Scientist: How does a small helical binder grip a surface where exposed hydrophobic side chains lie beside acidic ones? It has to cover the greasy parts without stranding the charges. The target is a polymerase nucleotidyl transferase domain-containing protein from the PVC group.

The target sequence is: MVRSLSEIKKIVNAYKGELRRHNIRITKTILYGSYARGNPKPYSDIDLVVISPDLAKFPPLKRQELLARFTMDIDAPLEVIGYTPKELRNSNNTIFGQIIRETGKVLPA

The starting minibinder, with three helices, is: MDEVEKFVAKSFLKTLERLLEYAKKNPKGRKLLDKIKERAKIARKLLKKDPSLAEEAFYAAYEFFVP

Predicted starting complex, target first:
């Protein structure tokens, strides 16, 4: 089933709530991939970048393991990449950062 | 936990596939096309050969995510 923007916002808010319960405050969320392009398929992942200063304390693999672990509690195909605010500002130096800048859609708080 | 690491590595492989599609369409991305293809191939091989190599698959892709 292809999800509406309203459903995506609810899913993202549930994910933010889960992270907040574990002391990870999300300050910005950016949708990318097929949902951001407007051409999702029924099995498309919801591709999300989350921004949090609280991620700075985690080594790279541990950070992504943590973010992925919390998607397991959400009944939706969420794929999450995390940045700190500093890493987002510096992301012009990466191809992934360029994709986010060119195609990403910031979700409302 | 091995299953969580495998899940994370598969997630990064999906994103590498998106980078590949971007690189085919964008001049800035085309300079990195061979590098993206190489990293995706390594990650796929590691996950297929031995899922316990998920950490190596993650690091094969890492430079494309963090400055």
């Amino acid at each position: 089933m292809v999800r509406s923007l309203s459903e995506i916002k609810k899913i993202v808010n549930a994910y933010k709530g889960e992270l907040r319960r574990h002391n990870i405050r999300i300050t910005k969320t950016i949708l990318y991939g097929s949902y951001a392009r407007g051409n999702p398929k029924p099995y498309s992942d919801i591709d999300l970048v989350v921004i949090s200063p609280d991620l700075a304390k985690f080594p790279p693999l541990k950070r992504q393991e943590l973010l992925a672990r919390f998607t397991m509690d959400i009944d939706a195909p969420l794929e999450v990449i995390g940045y700190t605010p500093k890493e987002l500002r510096n992301s012009n130096n990466t191809i992934f950062g360029q994709i986010i800048r060119e195609t990403g859609k910031v979700l409302p708080a | 936990m091995d299953e969580v690491e495998k899940f994370v590595a598969k997630s990064f492989l999906k994103t590498l596939e998106r980078l590949l599609e971007y690189a085919k369409k964008n001049p800035k991305g085309r300079k990195l096309l061979d590098k993206i293809k190489e990293r995706a191939k390594i990650a796929r091989k590691l996950l297929k050969k031995d899922p316990s190599l998920a950490e190596e698959a993650f690091y094969a892709a890492y430079e494309f995510f963090v400055p």

Colleague: All the structures and effects here are model predictions, untested at the bench. The binder's first helix crosses the target's acidic Asp45, Asp47 and Glu79 and reaches its hydrophobic Ile95, Phe96 and Ile99. The third helix covers the target's Pro60 and Leu61.

Scientist: The opening round makes the binder substitutions Met1Phe and Arg18Glu. Met1 only grazes the target's Arg69, while Arg18 forms salt bridges with its Asp45 and Asp47. What happens?

Colleague: Predicted affinity is about the same, so the starting design remains the current lead. The variant's pose is too uncertain to interpret, so this is weak evidence that the salt bridges are dispensable.

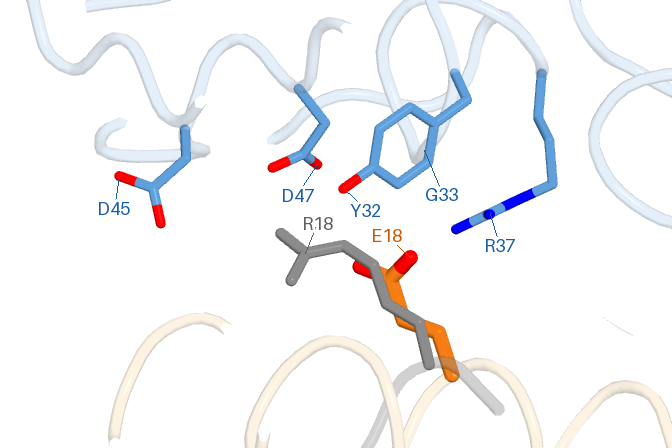
Arg18Glu near the target's Asp45 and Asp47, with the old side chain gray, the new one orange and target residues blue. Dashes in these pictures mark polar contacts in a single prediction; the text goes by what most predictions agree on, which may be fewer bonds.

Scientist: What about Tyr59Phe with Val66Phe? Tyr59, in the third helix, rests on the target's Leu61, and Val66, in the tail, on its Glu87.

Colleague: Predicted binding hardly changes, and neither is kept. Phe59 still meets Leu61, suggesting that the ring suffices there. Phe66 lies against the target's Tyr83 instead, apparently an even exchange.

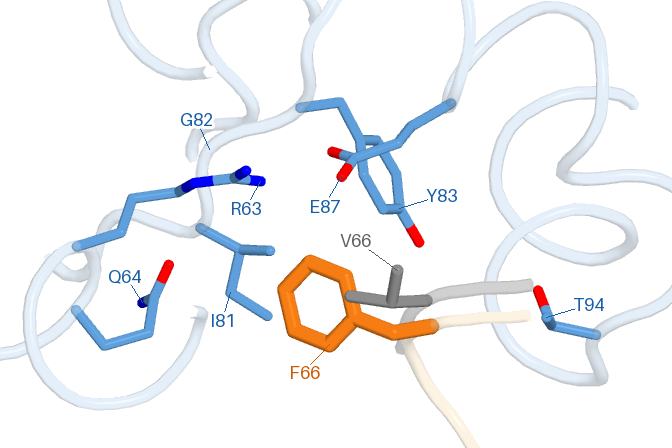
Val66Phe with the target's Ile81, Tyr83 and Glu87.

Scientist: And Leu19Tyr? Leu19 sits in the first helix, against the target's Ile95, Phe96 and Ile99.

Colleague: Predicted affinity stays level, so the current lead stands. Tyr19 keeps Phe96 and Ile99 but trades Ile95 for the target's Tyr32. The larger ring seems to redistribute the packing without improving it.

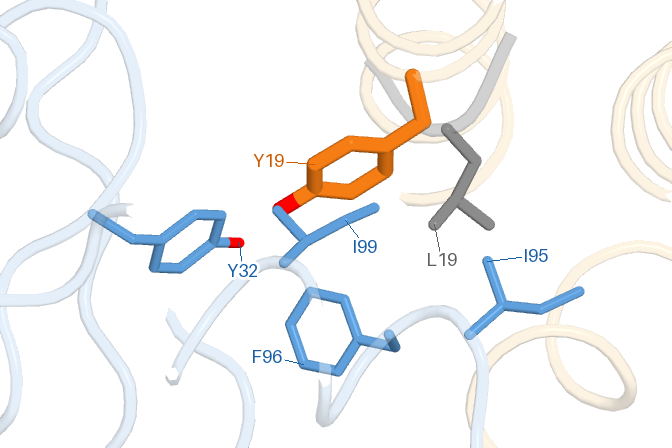
Leu19Tyr with the target's Tyr32, Ile95, Phe96 and Ile99.

Scientist: Next come Val8Leu and Ile36Thr. Val8 contacts the target's Gln64 and Glu65, and Ile36, in the second helix, its Ile95.

Colleague: The pair is predicted to weaken binding and is dropped. No reliable pose emerges. Leucine might crowd its site, or threonine might give too little hydrophobic cover, but the effects can't be separated.

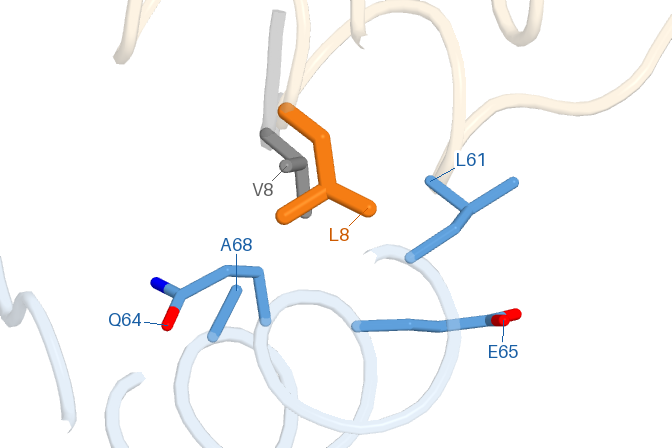
Val8Leu with the target's Leu61, Gln64, Glu65 and Ala68.

Scientist: How does Thr15Asn fare? Thr15, midway along the first helix, touches the target's Phe96.

Colleague: Predicted affinity is higher, and this becomes the current lead. Asn15 only brushes the target's Tyr32, Glu79 and Ile81, so its own contacts explain little. Elsewhere, the binder's Tyr59 gains a hydrogen bond to the backbone of the target's Leu61, so a small change in seating may contribute.

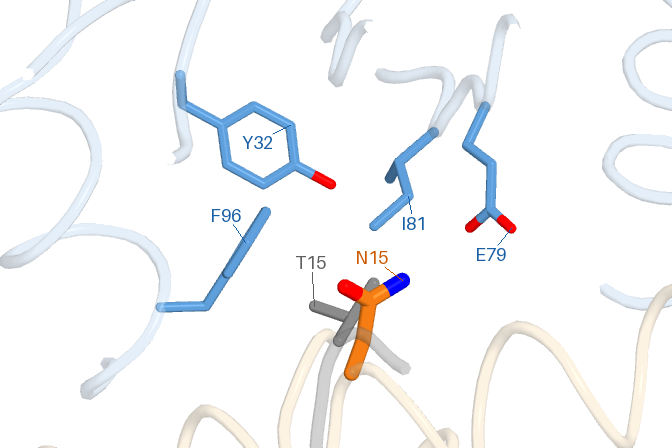
Thr15Asn with the target's Tyr32, Glu79, Ile81 and Phe96.

Scientist: Then Tyr22Val. Tyr22 lies across the target's Ile95, Gln98, Ile99 and Glu102, and hydrogen-bonds to that glutamate.

Colleague: There is little change in predicted binding, and tyrosine stays. Val22 reaches only Ile99. The lost contacts evidently count for little, perhaps because a hydrogen bond near the interface edge competes with water.

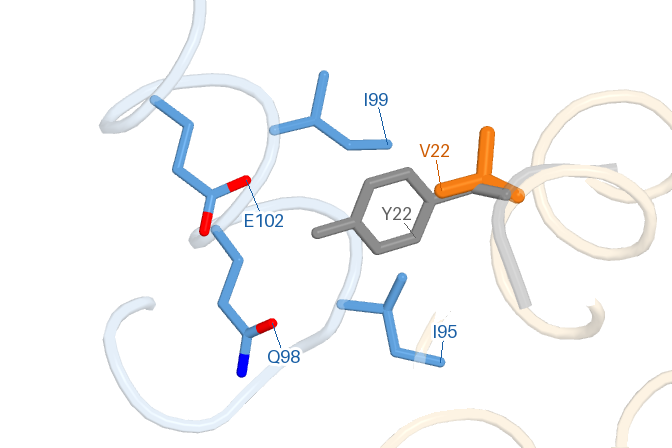
Tyr22Val with the target's Ile95, Gln98, Ile99 and Glu102.

Scientist: What of Gly29Phe with Leu32Gln? Gly29, in the loop after the first helix, scarcely reaches the target's Ile95, while Leu32 rests against it.

Colleague: They are predicted to strengthen binding greatly, and both enter the current lead. Phe29 covers the target's Ile95 and Gln98, Gln32 still touches Ile95, and the binder's Lys28 gains a salt bridge to the target's Glu102. A ring in place of glycine plausibly buries more hydrophobic surface, though neither substitution is seen alone.

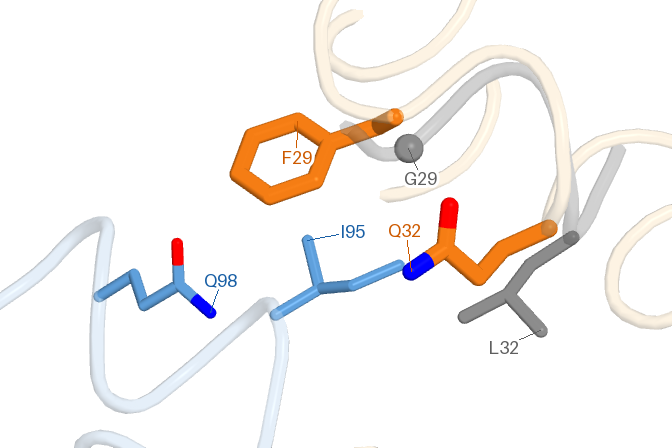
Gly29Phe and Leu32Gln with the target's Ile95 and Gln98.

Scientist: Now Phe7Lys, early in the first helix, where the ring sits on the target's Ala68.

Colleague: Predicted affinity is lower, so it is set aside. Lys7 makes only glancing contact with the target's Thr71. In this design it seems to give up the ring's packing without finding a firm polar partner.

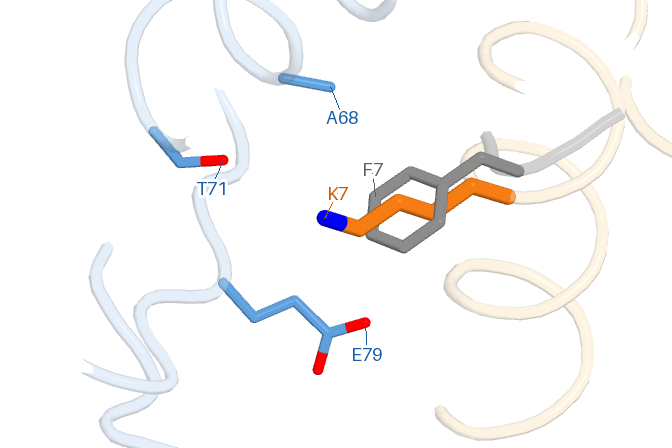
Phe7Lys with the target's Ala68, Thr71 and Glu79.

Scientist: And Val4Ile with Phe65Met? Val4 touches the target's Glu65 and Arg69. The binder's Phe65, ending the third helix, meets the target's Ile81 and Phe96, with a backbone hydrogen bond to its Tyr83.

Colleague: These are predicted to weaken binding, and neither stays. Ile4 contacts the target's Glu65, Ala68 and Met72. Met65 keeps the hydrogen bond and Phe96 but loses Ile81. Poorer packing there is possible, though either substitution could be responsible.

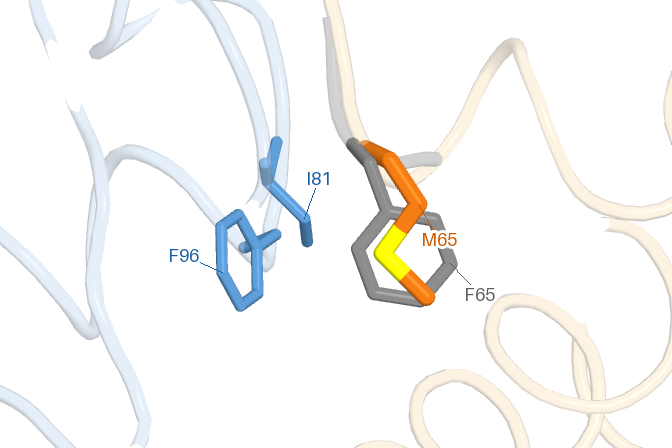
Phe65Met with the target's Ile81 and Phe96.

Scientist: What does Ser11Ile do? Ser11, in the first helix, hydrogen-bonds to Glu79 on a target strand.

Colleague: It is predicted to strengthen binding and joins the current lead. Ile11 lies against the target's Glu79 and Ile81. The binder's Asn15 now hydrogen-bonds to the target's Tyr32, and its Lys14 adds a salt bridge to the target's Asp47, although its Lys28 bridge is lost. Covering the strand with carbon seems worth more than serine's hydrogen bond.

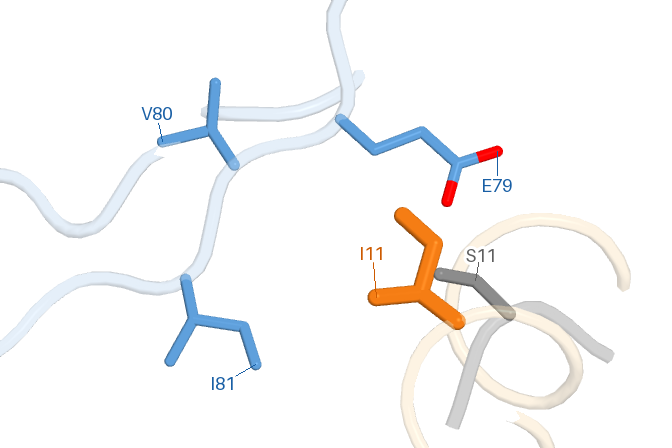
Ser11Ile with the target's Glu79, Val80 and Ile81.

Scientist: The next round combines Phe7Lys and Ile36Tyr. Phe7 still rests on the target's Ala68, and Ile36 now just skims its Ile95.

Colleague: Predicted affinity falls sharply, and both are discarded. Yet Lys7 hydrogen-bonds to the target's Thr71 and Tyr36 presses on Ile95, so the contacts don't explain the drop. The bulky tyrosine might disturb the binder's own helix packing.

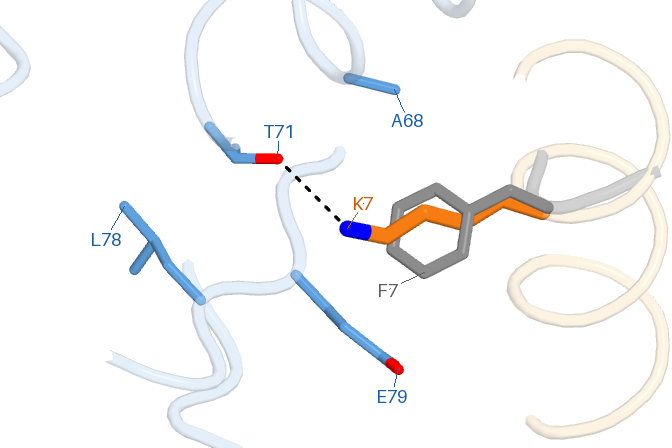
Phe7Lys with the target's Ala68, Thr71, Leu78 and Glu79.

Scientist: What about Glu5Leu with Phe7Lys? Glu5 touches the target's Leu61 and Glu65, placing two negative charges close together, and Phe7 is on its Ala68.

Colleague: This pair is predicted to strengthen binding and becomes part of the current lead. Leu5 keeps both neighbors without the repulsion. Lys7 lies along the target's Met72 and hydrogen-bonds to its Thr71 and the backbone of its Leu78. Removing the like charge probably helps, and lysine seems better seated here, but its value apparently depends on context and neither can take sole credit.

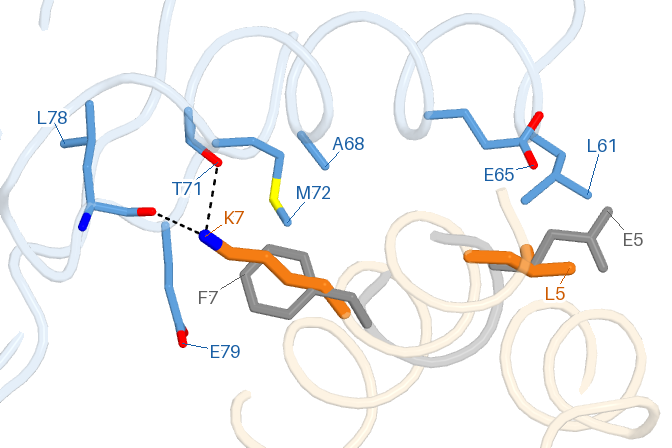
Phe7Lys and Glu5Leu with the target's Leu61, Glu65, Thr71, Met72 and Leu78.

Scientist: Then Ile36Tyr with Phe65Met. Ile36 is at the fringe of the target's Ile95, while Phe65 meets its Phe96 and makes the backbone bond to its Tyr83.

Colleague: Predicted affinity is much lower, so the current lead is unchanged. Tyr36 gains firmer contact with Ile95 and Met65 keeps both partners, which leaves the loss unexplained. Tyr36 is common to this sharp drop and the earlier one, making it a suspect.

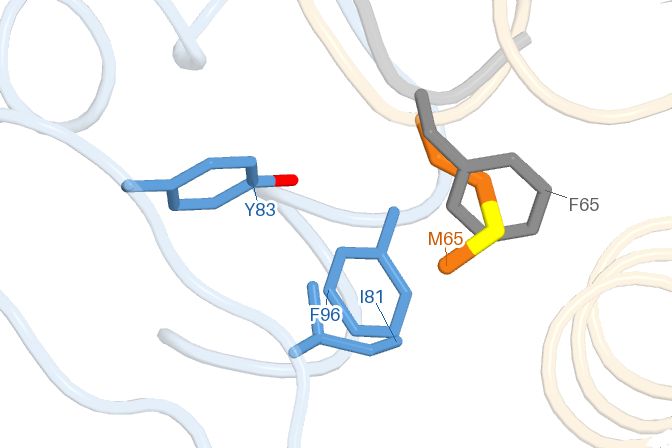
Phe65Met with the target's Ile81, Tyr83 and Phe96.

Scientist: How about Phe58Tyr with Phe65Trp? Phe58, in the third helix, nestles against the target's Pro60, Leu61 and Gln64, and Phe65 has the same partners as before.

Colleague: They are predicted to weaken binding severely and are left out. Tyr58 retains only Pro60, and Trp65 keeps its backbone bond but leaves Phe96. The binder's Leu5 and Tyr59 also lose the target's Leu61. The larger rings may pry the surfaces apart, and new salt bridges from the binder's Lys10 to the target's Asp45 and Glu79 don't compensate.

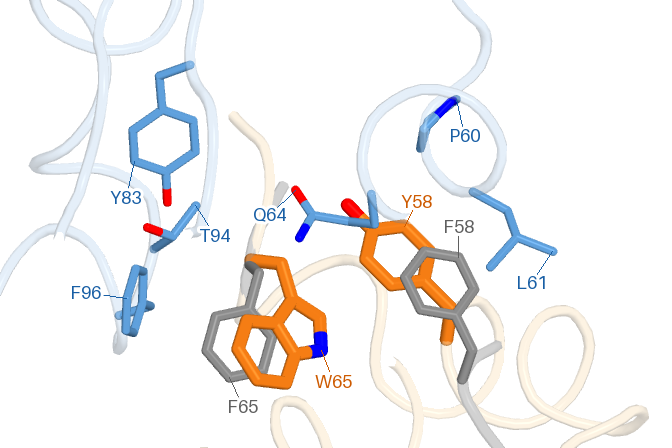
Phe65Trp and Phe58Tyr with the target's Pro60, Leu61, Gln64, Tyr83 and Phe96.

Scientist: And Phe58Lys alone, replacing the ring on the target's Pro60, Leu61 and Gln64?

Colleague: Predicted affinity is far lower, and phenylalanine stays. Lys58 keeps Leu61 and forms a salt bridge with the target's Glu65, but gives up Pro60 and Gln64. The binder's Leu5 and Glu55 lose Leu61 too. An ion pair seems a poor replacement for a fitted hydrophobic ring.

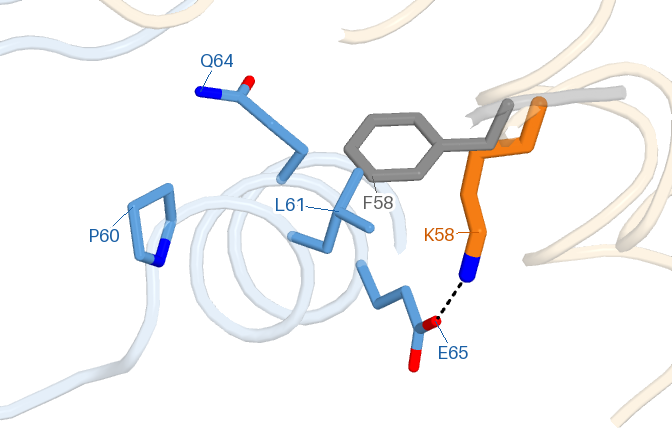
Phe58Lys with the target's Pro60, Leu61, Gln64 and Glu65.

Scientist: What about Phe65Met by itself, starting from that contact with the target's Phe96 and the backbone bond to its Tyr83?

Colleague: It is predicted to weaken binding and isn't kept. Met65 preserves both interactions, so the difference may lie in a flexible chain fitting less snugly than a flat ring. The loss is smaller than with Ile36Tyr alongside, implying that the tyrosine carries its own cost.

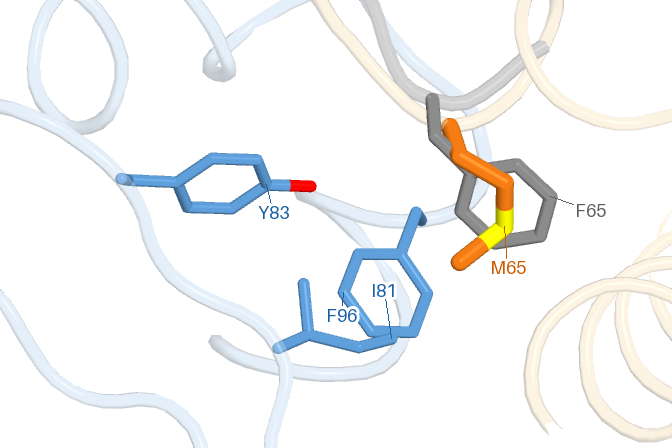
Phe65Met with the target's Ile81, Tyr83 and Phe96.

Scientist: And Glu17Lys with Phe64Ile? Glu17, in the first helix, has no lasting target contact, and Phe64, in the third, only brushes the target's Phe96.

Colleague: Predicted affinity is lower, and neither is adopted. Neither new side chain holds a contact with the target, so the interface offers little explanation. An effect on the binder's own fold is possible.

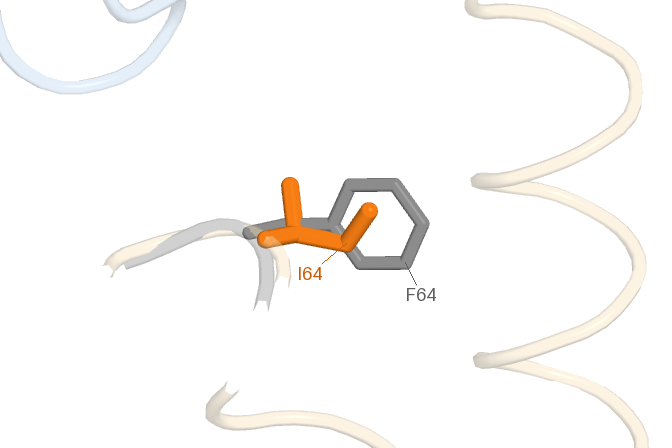
Phe64Ile, with no target residue near enough to be drawn.

Scientist: Which design comes out best overall?

Colleague: The one carrying Glu5Leu, Phe7Lys, Ser11Ile, Thr15Asn, Gly29Phe and Leu32Gln. Its interface is modelled confidently, and its predicted affinity is much higher than the starting design's.

Its sequence is: MDEVLKKVAKIFLKNLERLLEYAKKNPKFRKQLDKIKERAKIARKLLKKDPSLAEEAFYAAYEFFVP

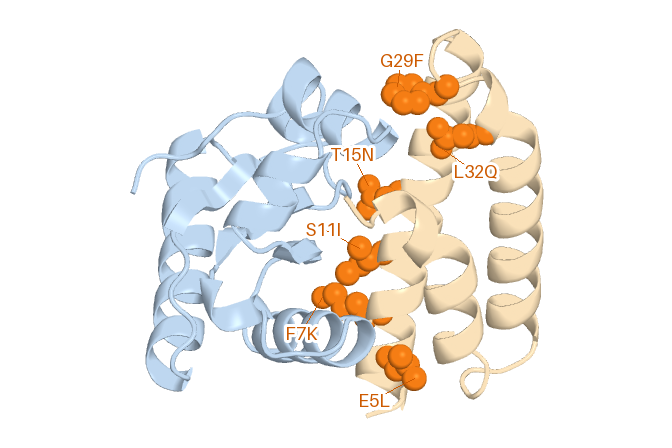
The whole final complex, with the target pale blue, the binder pale orange and the side chains that differ from the start as orange spheres.

Scientist: So what does this target want from a binder?

Colleague: The predictions favor fitted hydrophobic cover: Phe58 on the target's Pro60 and Leu61, Phe65 on its Phe96, and Ile11 on its Glu79 and Ile81. They also favor Phe29 with Gln32 over the target's Ile95, and Leu5 with Lys7 along the target helix running from Leu61 to Met72, each supported only as a pair.

Among polar side chains they favor Asn15 near the target's Tyr32. The binder's Lys14 and Arg18 complement the target's acidic cluster, though their necessity isn't established. Binder positions 19, 22, 59 and 66 tolerate the alternatives tried.

The predictions argue against lysine at binder position 58, methionine at 65, enlarging both those rings together, and probably tyrosine at 36 or an acid at 5 beside the target's Glu65. Above all, they discourage giving up well-fitted hydrophobic packing for an extra salt bridge.